The target was the periplasmic mercury ion-binding protein from Nitrobacteraceae.

Target sequence: MTKFPTSLALGLLIISSGGAMAEQRTVTLAVDNMYCEACPYMIKKTIEKVSGVSKVTVSFKEKTAIVVFDDARAEVNDLTNATTSAGFPSAPKR

Starting binder sequence: SADAAALKAFLDFMQRMLDEAKAEMYKGKPIDELVAYVKEQFEKEFGGKVRPKMMRIMKAQLDLFVDYLHEENEEVKEDKKTGKPHHHHN

Computed backbone of the complex, before any changes:
């Protein structure tokens, strides 16, 4: 006899999902030891393994990696720790 | 420092191996033989000659480099079909 079993499911979807308002962030990292032809590929793959990363653009000429990530899932230190562990120390550019 | 010099030598090693491997790929040498060769040369040049931390870093990089060689081999196969060589750095 409940007339509306609560299209509440609809309201709940809106509330629960908002993605917890997680934000995509972009950081530019200065990356050391990027001297070889394979290095940009290796750096890109290393950063892509970090949970929350959605896009990585590596510039051999600028010695940088531009990283787009979900700041609810990753922090800049997760990125720099990953590249450092792989032999490519990095730090955010200002 | 000794670790910085070792890492530089390893980066140079990877570039040499890439140049050699690409030449052999165009001659039709199987990728599995090239990977085995690169791993053998790595052990000859660095095995037991660097600190354990540096060796762990080099091995992690070597795994990524081997993945790159497989990608390069696929590009070489495509180049042979089209007659157009590739460059990955631009």
């Amino acid at each position: 006899m409940t007339k509306f079993p609560t299209s509440l499911a609809l309201g709940l979807l809106i509330i629960s999902s908002g993605g917890a308002m997680a934000e995509q962030r972009t950081v530019t990292l200065a990356v050391d030891n990027m001297y070889c032809e394979a290095c940009p590929y290796m750096i890109k793959k290393t950063i892509e393994k970090v949970s929350g990363v959605s896009k990585v653009t590596v510039s051999f000429k600028e010695k940088t990696a531009i990283v787009v990530f979900d700041d609810a899932r990753a922090e800049v230190n997760d990125l720099t720790n990953a590249t450092t562990s792989a032999g490519f120390p990095s730090a955010p550019k200002r | 420092s000794a670790d910085a010099a070792a890492l530089k030598a390893f980066l140079d090693f990877m570039q040499r191996m890439l140049d050699e491997a690409k030449a052999e790929m165009y001659k039709g040498k199987p990728i599995d033989e090239l990977v085995a060769y690169v791993k053998e040369q790595f052990e000859k040049e660095f095995g037991g000659k660097v600190r354990p931390k540096m060796m762990r870093i080099m091995k992690a990089q070597l795994d990524l480099f081997v993945d790159y060689l497989h990608e390069e081999n696929e590009e070489v196969k495509e180049d042979k079909k089209t007659g157009k060589p590739h460059h990955h750095h631009n």

Nothing was measured in the laboratory: all structures and all effects on binding were computed by a model.

The first variant, Leu18Trp, was predicted to diminish binding relative to the starting design. Leu18, in helix 1 of the binder, had rested against target Glu37. Tryptophan kept that contact and added a hydrogen bond, while binder Glu71 gained one to target Tyr41. However, Glu37 lost its salt bridge with binder Lys22, along with its proximity to the like charge of binder Glu72. The bulky indole may have disturbed an ion pair worth more than these gains, and the starting design remained the baseline.

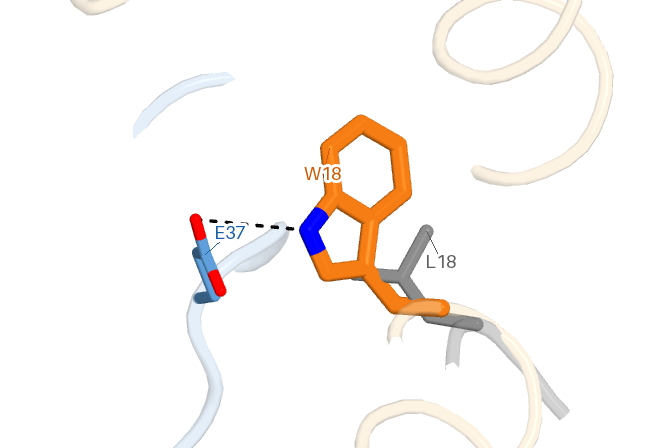
Leu18Trp beside target Glu37, with the old side chain in gray, the new one in orange and the target residue in blue. In every panel, a dashed line is a polar contact in that particular model; the text goes by what most predictions agree on, which may be fewer bonds.

With Leu7Ser and Phe65Asp together, computed binding went down sharply. Binder Leu7, in helix 1, had lain against target Asn33, and binder Phe65, in helix 3, against target Ala38. The variant could not be placed reliably on the target, so its contacts were unknown. Exchanging two hydrophobic side chains for small polar ones, one of them charged, plausibly removed packing surface, but neither mutation could be blamed alone. Both were discarded.

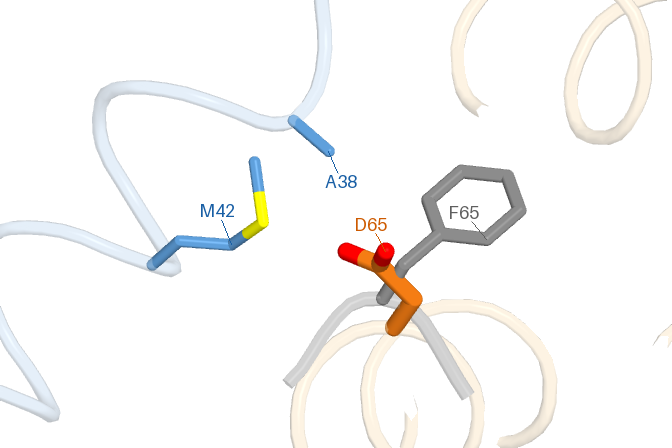
Phe65Asp, shown with target Ala38 and Met42.

Leu7Met was predicted to boost binding and became the new baseline. Where leucine had touched target Asn33, methionine lay against Gly87, in another target loop. Helix 3 of the binder also gained contacts: Ile57 met target Ala86, Leu64 reached target Lys45, and Glu71 formed a hydrogen bond to target Tyr41. The flexible, unbranched methionine may have allowed both helices to settle more closely onto the target.

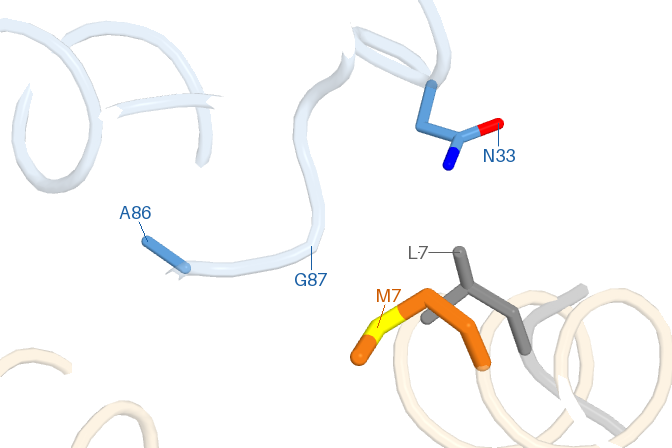
Leu7Met, shown with target Asn33, Ala86 and Gly87.

Asn90Met left computed binding essentially unchanged. The asparagine, in the loop at the binder's C terminus, had touched target Pro40, whereas methionine found no lasting partner. That terminal contact apparently contributed little, and the mutation was not kept.

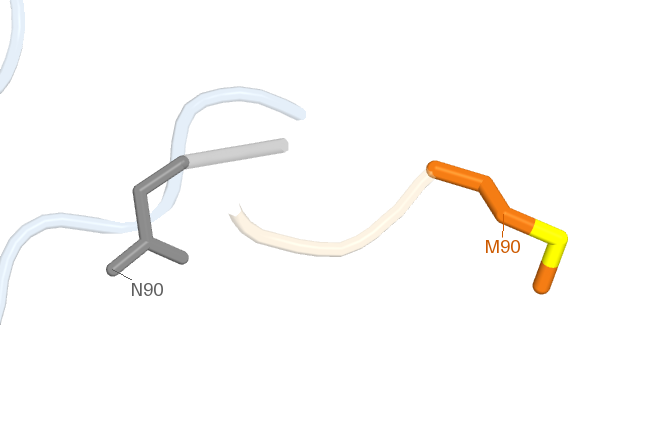
Asn90Met, with the old binder laid onto the new pose and no target residue near enough to draw.

The pair Leu11Thr and Ile57Tyr was expected to hurt binding considerably. In helix 1, Leu11 had fitted against target Asn33, Tyr35 and Phe88; the smaller, more polar threonine touched Tyr35 and Cys36. In helix 3, tyrosine lay against target Ser85, where Ile57 had met Ala86. Binder Gln61 gained packing against target Phe88, but the contact from binder Leu64 to Lys45 and the hydrogen bond from binder Glu71 to Tyr41 disappeared. Either mutation could have spoiled the fit, and neither was carried forward.

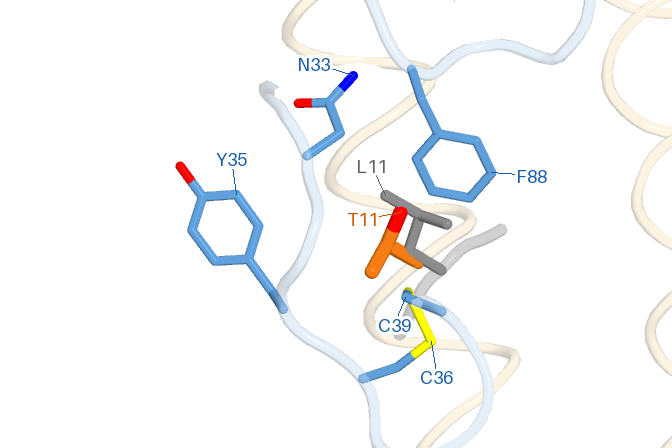
Leu11Thr among target Asn33, Tyr35, Cys36, Cys39 and Phe88.

Computed binding went down with Ile57Phe. The ring preserved isoleucine's contact with target Ala86 and extended to Gly87, yet binder Leu64, two turns along the same helix, parted from target Lys45. A larger side chain at position 57 may have propped helix 3 away from the surface, so that a local gain carried a cost elsewhere. The baseline kept isoleucine.

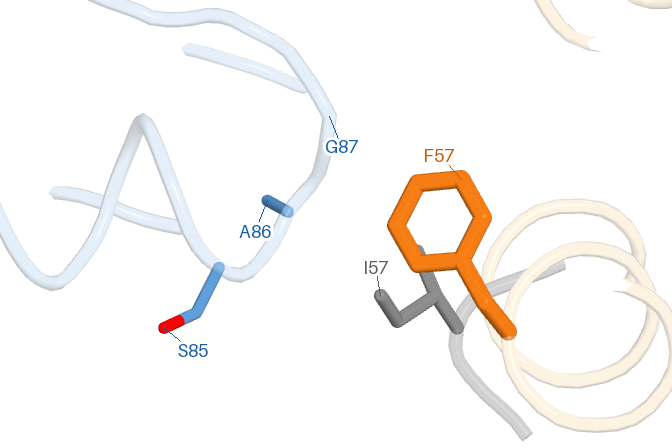
Ile57Phe beside target Ser85, Ala86 and Gly87.

Combining Lys22Ala with Tyr68Ile was predicted to diminish binding greatly. Alanine in helix 1 offered nothing in place of the salt bridge from Lys22 to target Glu37. In helix 3, Tyr68 had spanned target Ala38 and Tyr41, whereas isoleucine reached only Tyr41, and binder Asp67 and Glu71 ceased to pack against that ring. Binder Glu72 no longer sat near Glu37, but any relief from repulsion was apparently too small to compensate. The costs of the lost ion pair and the lost packing could not be separated, and both mutations were dropped.

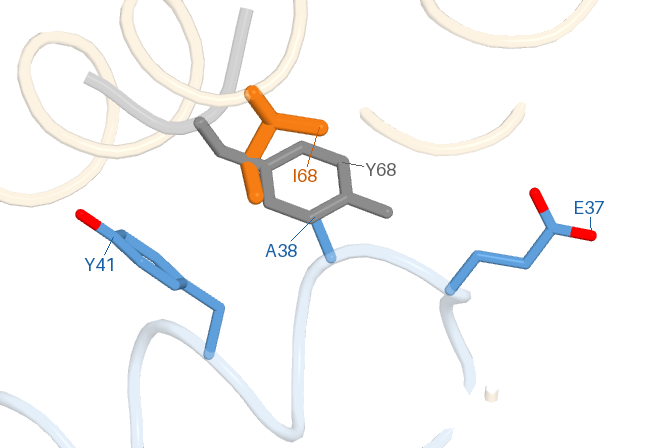
Tyr68Ile, shown with target Glu37, Ala38 and Tyr41.

Phe65Leu was expected to hurt binding. Phenylalanine had sat against Ala38 in the target helix, while leucine only grazed Ala38 and Met42. A new hydrogen bond from binder Tyr68 to target Glu37 did not make up the difference. Because alanine projects so little from a helix, a large partner may be needed to fill the space above it, and hydrophobicity alone seemed insufficient. Phe65 was retained.

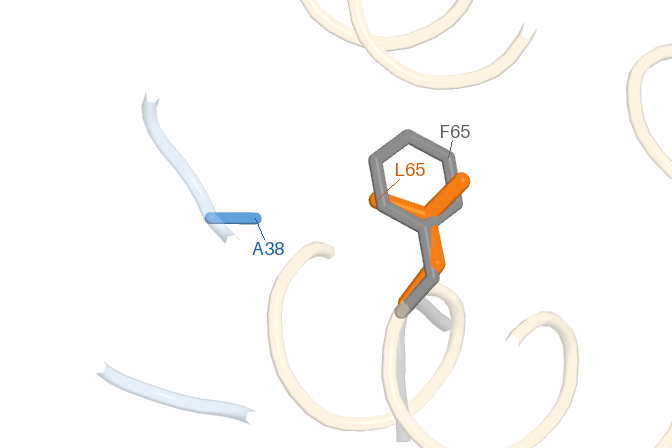
Phe65Leu opposite target Ala38.

For Phe65Arg, computed binding went down steeply. No dependable arrangement of the complex emerged, so nothing could be said about what replaced the contact between phenylalanine and target Ala38. Arginine is large, but its charge is costly to remove from water. Taken with the leucine and aspartate variants, this suggested a preference for a side chain that was both bulky and nonpolar. The baseline did not change.

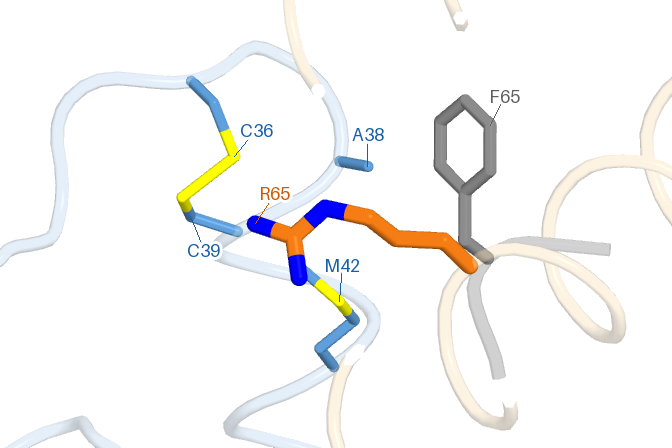
Phe65Arg, shown with target Cys36, Ala38, Cys39 and Met42.

Glu71Ile was expected to help binding, and it joined Leu7Met in the baseline. The glutamate, in helix 3, had both leaned on target Tyr41 and formed a hydrogen bond with it; isoleucine kept only the packing. A hydrogen bond near solvent often yields little, because water can satisfy both partners. A branched hydrocarbon probably suited the aromatic ring better than a carboxylate did.

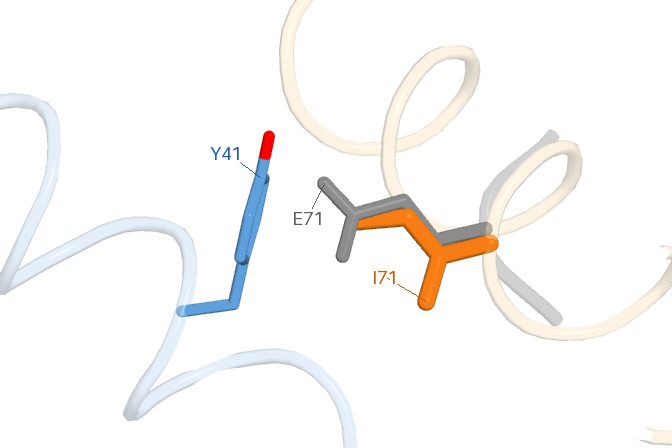
Glu71Ile beside target Tyr41.

Asn90Gln made no appreciable difference to predicted binding. In this baseline the terminal asparagine had no persistent contact with the target, and neither did the longer glutamine. With no interaction gained or lost, a neutral result was reasonable, and asparagine stayed.

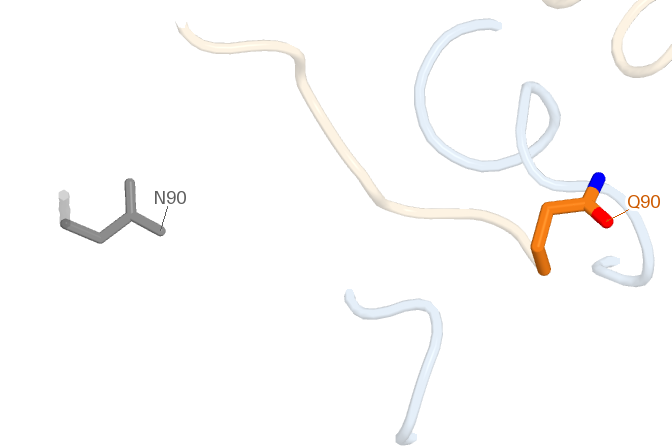
Asn90Gln, with the old binder superimposed on the new pose and no target residue close enough to show.

Ile57Gln was predicted to diminish binding substantially and was set aside. Glutamine exchanged isoleucine's packing against target Ala86 for a hydrogen bond to the backbone of target Thr84. Binder Leu64 again lost target Lys45, as it had in both variants with an aromatic residue at position 57. The pattern suggested that a compact hydrophobic side chain here helped to seat helix 3 in a way that a polar contact could not.

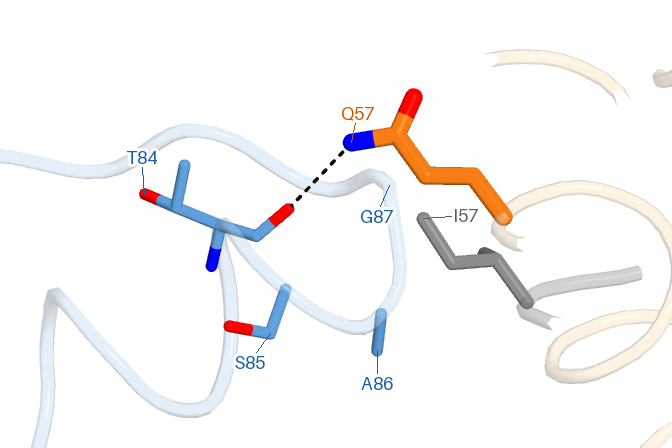
Ile57Gln alongside target Thr84, Ser85, Ala86 and Gly87.

Computed binding held roughly steady with Lys22Arg. Arginine reproduced lysine's salt bridge from helix 1 to target Glu37, and binder Glu72 no longer lay near that like charge, although this brought no evident benefit. Either positive side chain appeared able to serve, and lysine remained in the baseline.

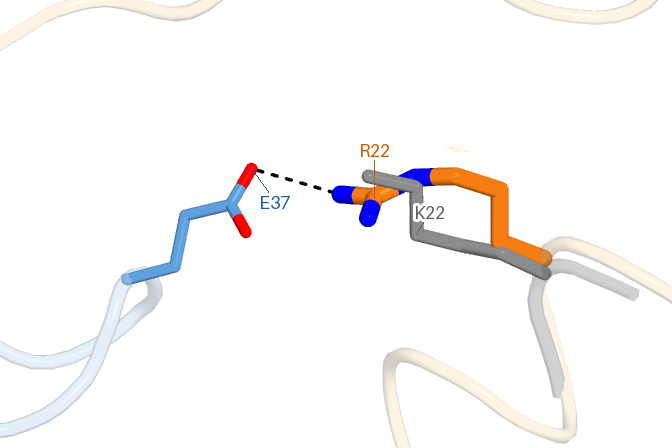
Lys22Arg beside target Glu37.

When Met14Leu and Gln61Asn were introduced together, computed binding went up, and both entered the baseline. In helix 1, leucine lay against target Met42 just as methionine had. In helix 3, Gln61 of the preceding baseline had only brushed target Met42, Thr46, Ala86 and Phe88, whereas the shorter asparagine formed a hydrogen bond to the backbone of Ala86, as glutamine had in the starting design. Binder Met7 also gained contact with target Phe88. A better-placed amide or snugger hydrophobic packing could have accounted for the gain, but neither mutation was examined alone.

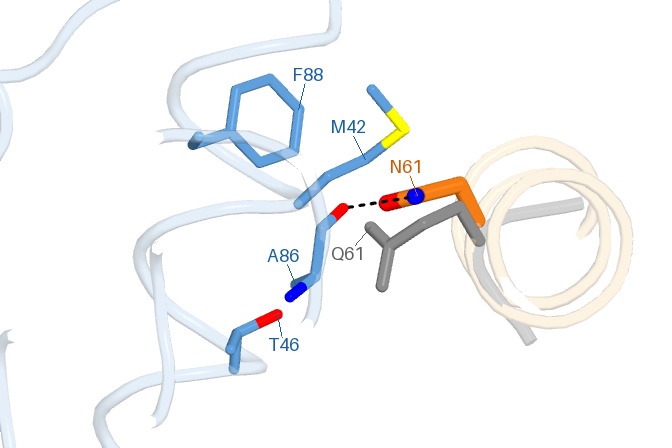
Gln61Asn among target Met42, Thr46, Ala86 and Phe88.

Asn90Gln, made on this updated baseline, was expected neither to help nor to hurt. Asparagine had no stable partner, and glutamine merely skimmed target Pro40 and Tyr41. Such glancing contact from a chain end probably offered too little to matter, and the mutation was not adopted.

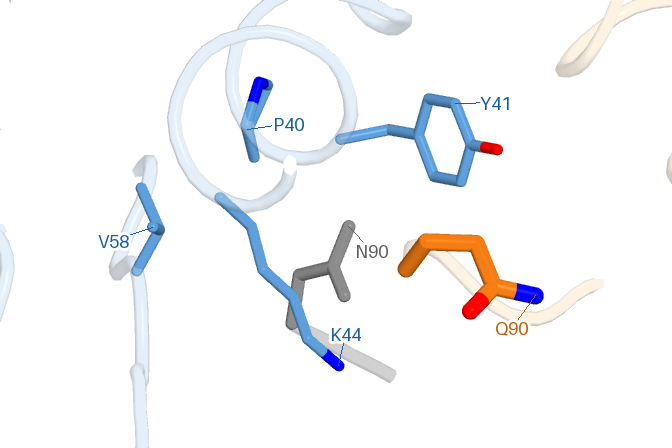
Asn90Gln, shown with target Pro40, Tyr41, Lys44 and Val58.

Gln15Tyr was predicted to diminish binding. Gln15, in helix 1, had made a hydrogen bond to the backbone of target Glu37, and tyrosine instead rested on target Cys36. Binder Tyr68 gained both packing and a hydrogen bond with Glu37, and binder Asp19 was no longer near that residue's negative charge. These apparent gains did not rescue the variant, which suggested that the original backbone hydrogen bond was valuable. Glutamine was kept.

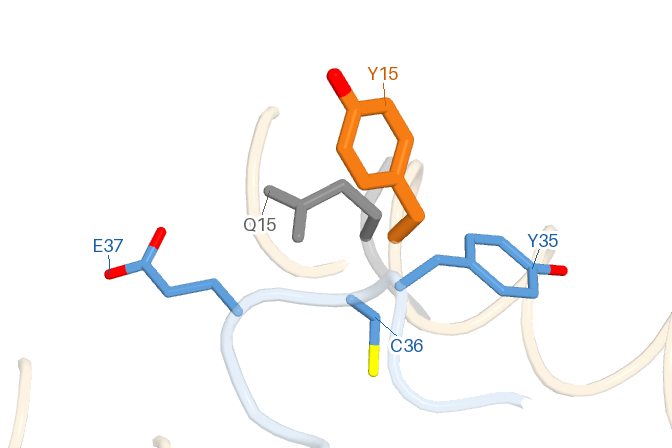
Gln15Tyr beside target Tyr35, Cys36 and Glu37.

The best design overall therefore carried Leu7Met, Met14Leu, Gln61Asn and Glu71Ile. Its predicted binding was far better than that of the starting design, and its interface was modelled with confidence.

Final binder sequence: SADAAAMKAFLDFLQRMLDEAKAEMYKGKPIDELVAYVKEQFEKEFGGKVRPKMMRIMKANLDLFVDYLHIENEEVKEDKKTGKPHHHHN

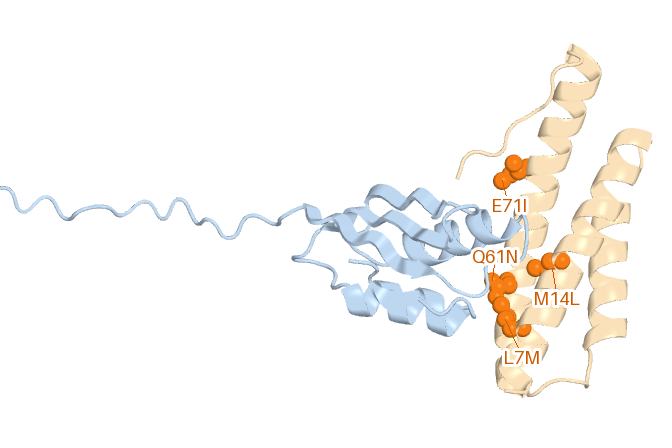
The whole final complex, with the target in pale blue, the binder in pale orange and the side chains that differ from the start as orange spheres.

Taken together, the predictions favored a largely hydrophobic face across helices 1 and 3, supported by a few well-placed polar groups. On helix 1, this meant methionine at position 7 against target Gly87 and Phe88, leucine at 11 against target Asn33, Tyr35 and Phe88, and leucine at 14 against target Met42, although positions 11 and 14 were changed only in paired mutations. Target Glu37 was best served by glutamine at 15 bonding to its backbone, leucine at 18 lying against it, and lysine or arginine at 22 pairing with its charge.

On helix 3, the predictions favored a compact isoleucine at 57 against target Ala86 and, in company with Leu14, asparagine at 61 bonding to the Ala86 backbone. The target helix was covered by binder Leu64 at Met42 and Lys45, the aromatic Phe65 at Ala38, Tyr68 at Ala38 and Tyr41, and the nonpolar Ile71 at Tyr41. Position 90 mattered little. The predictions argued against bulky rings at 15, 18 and 57, glutamine at 57, and a smaller or charged residue at 65, as well as the paired mutations that shortened side chains at 7, 11, 22 and 68. An added hydrogen bond was generally not favored when it came at the expense of existing packing or the salt bridge to Glu37.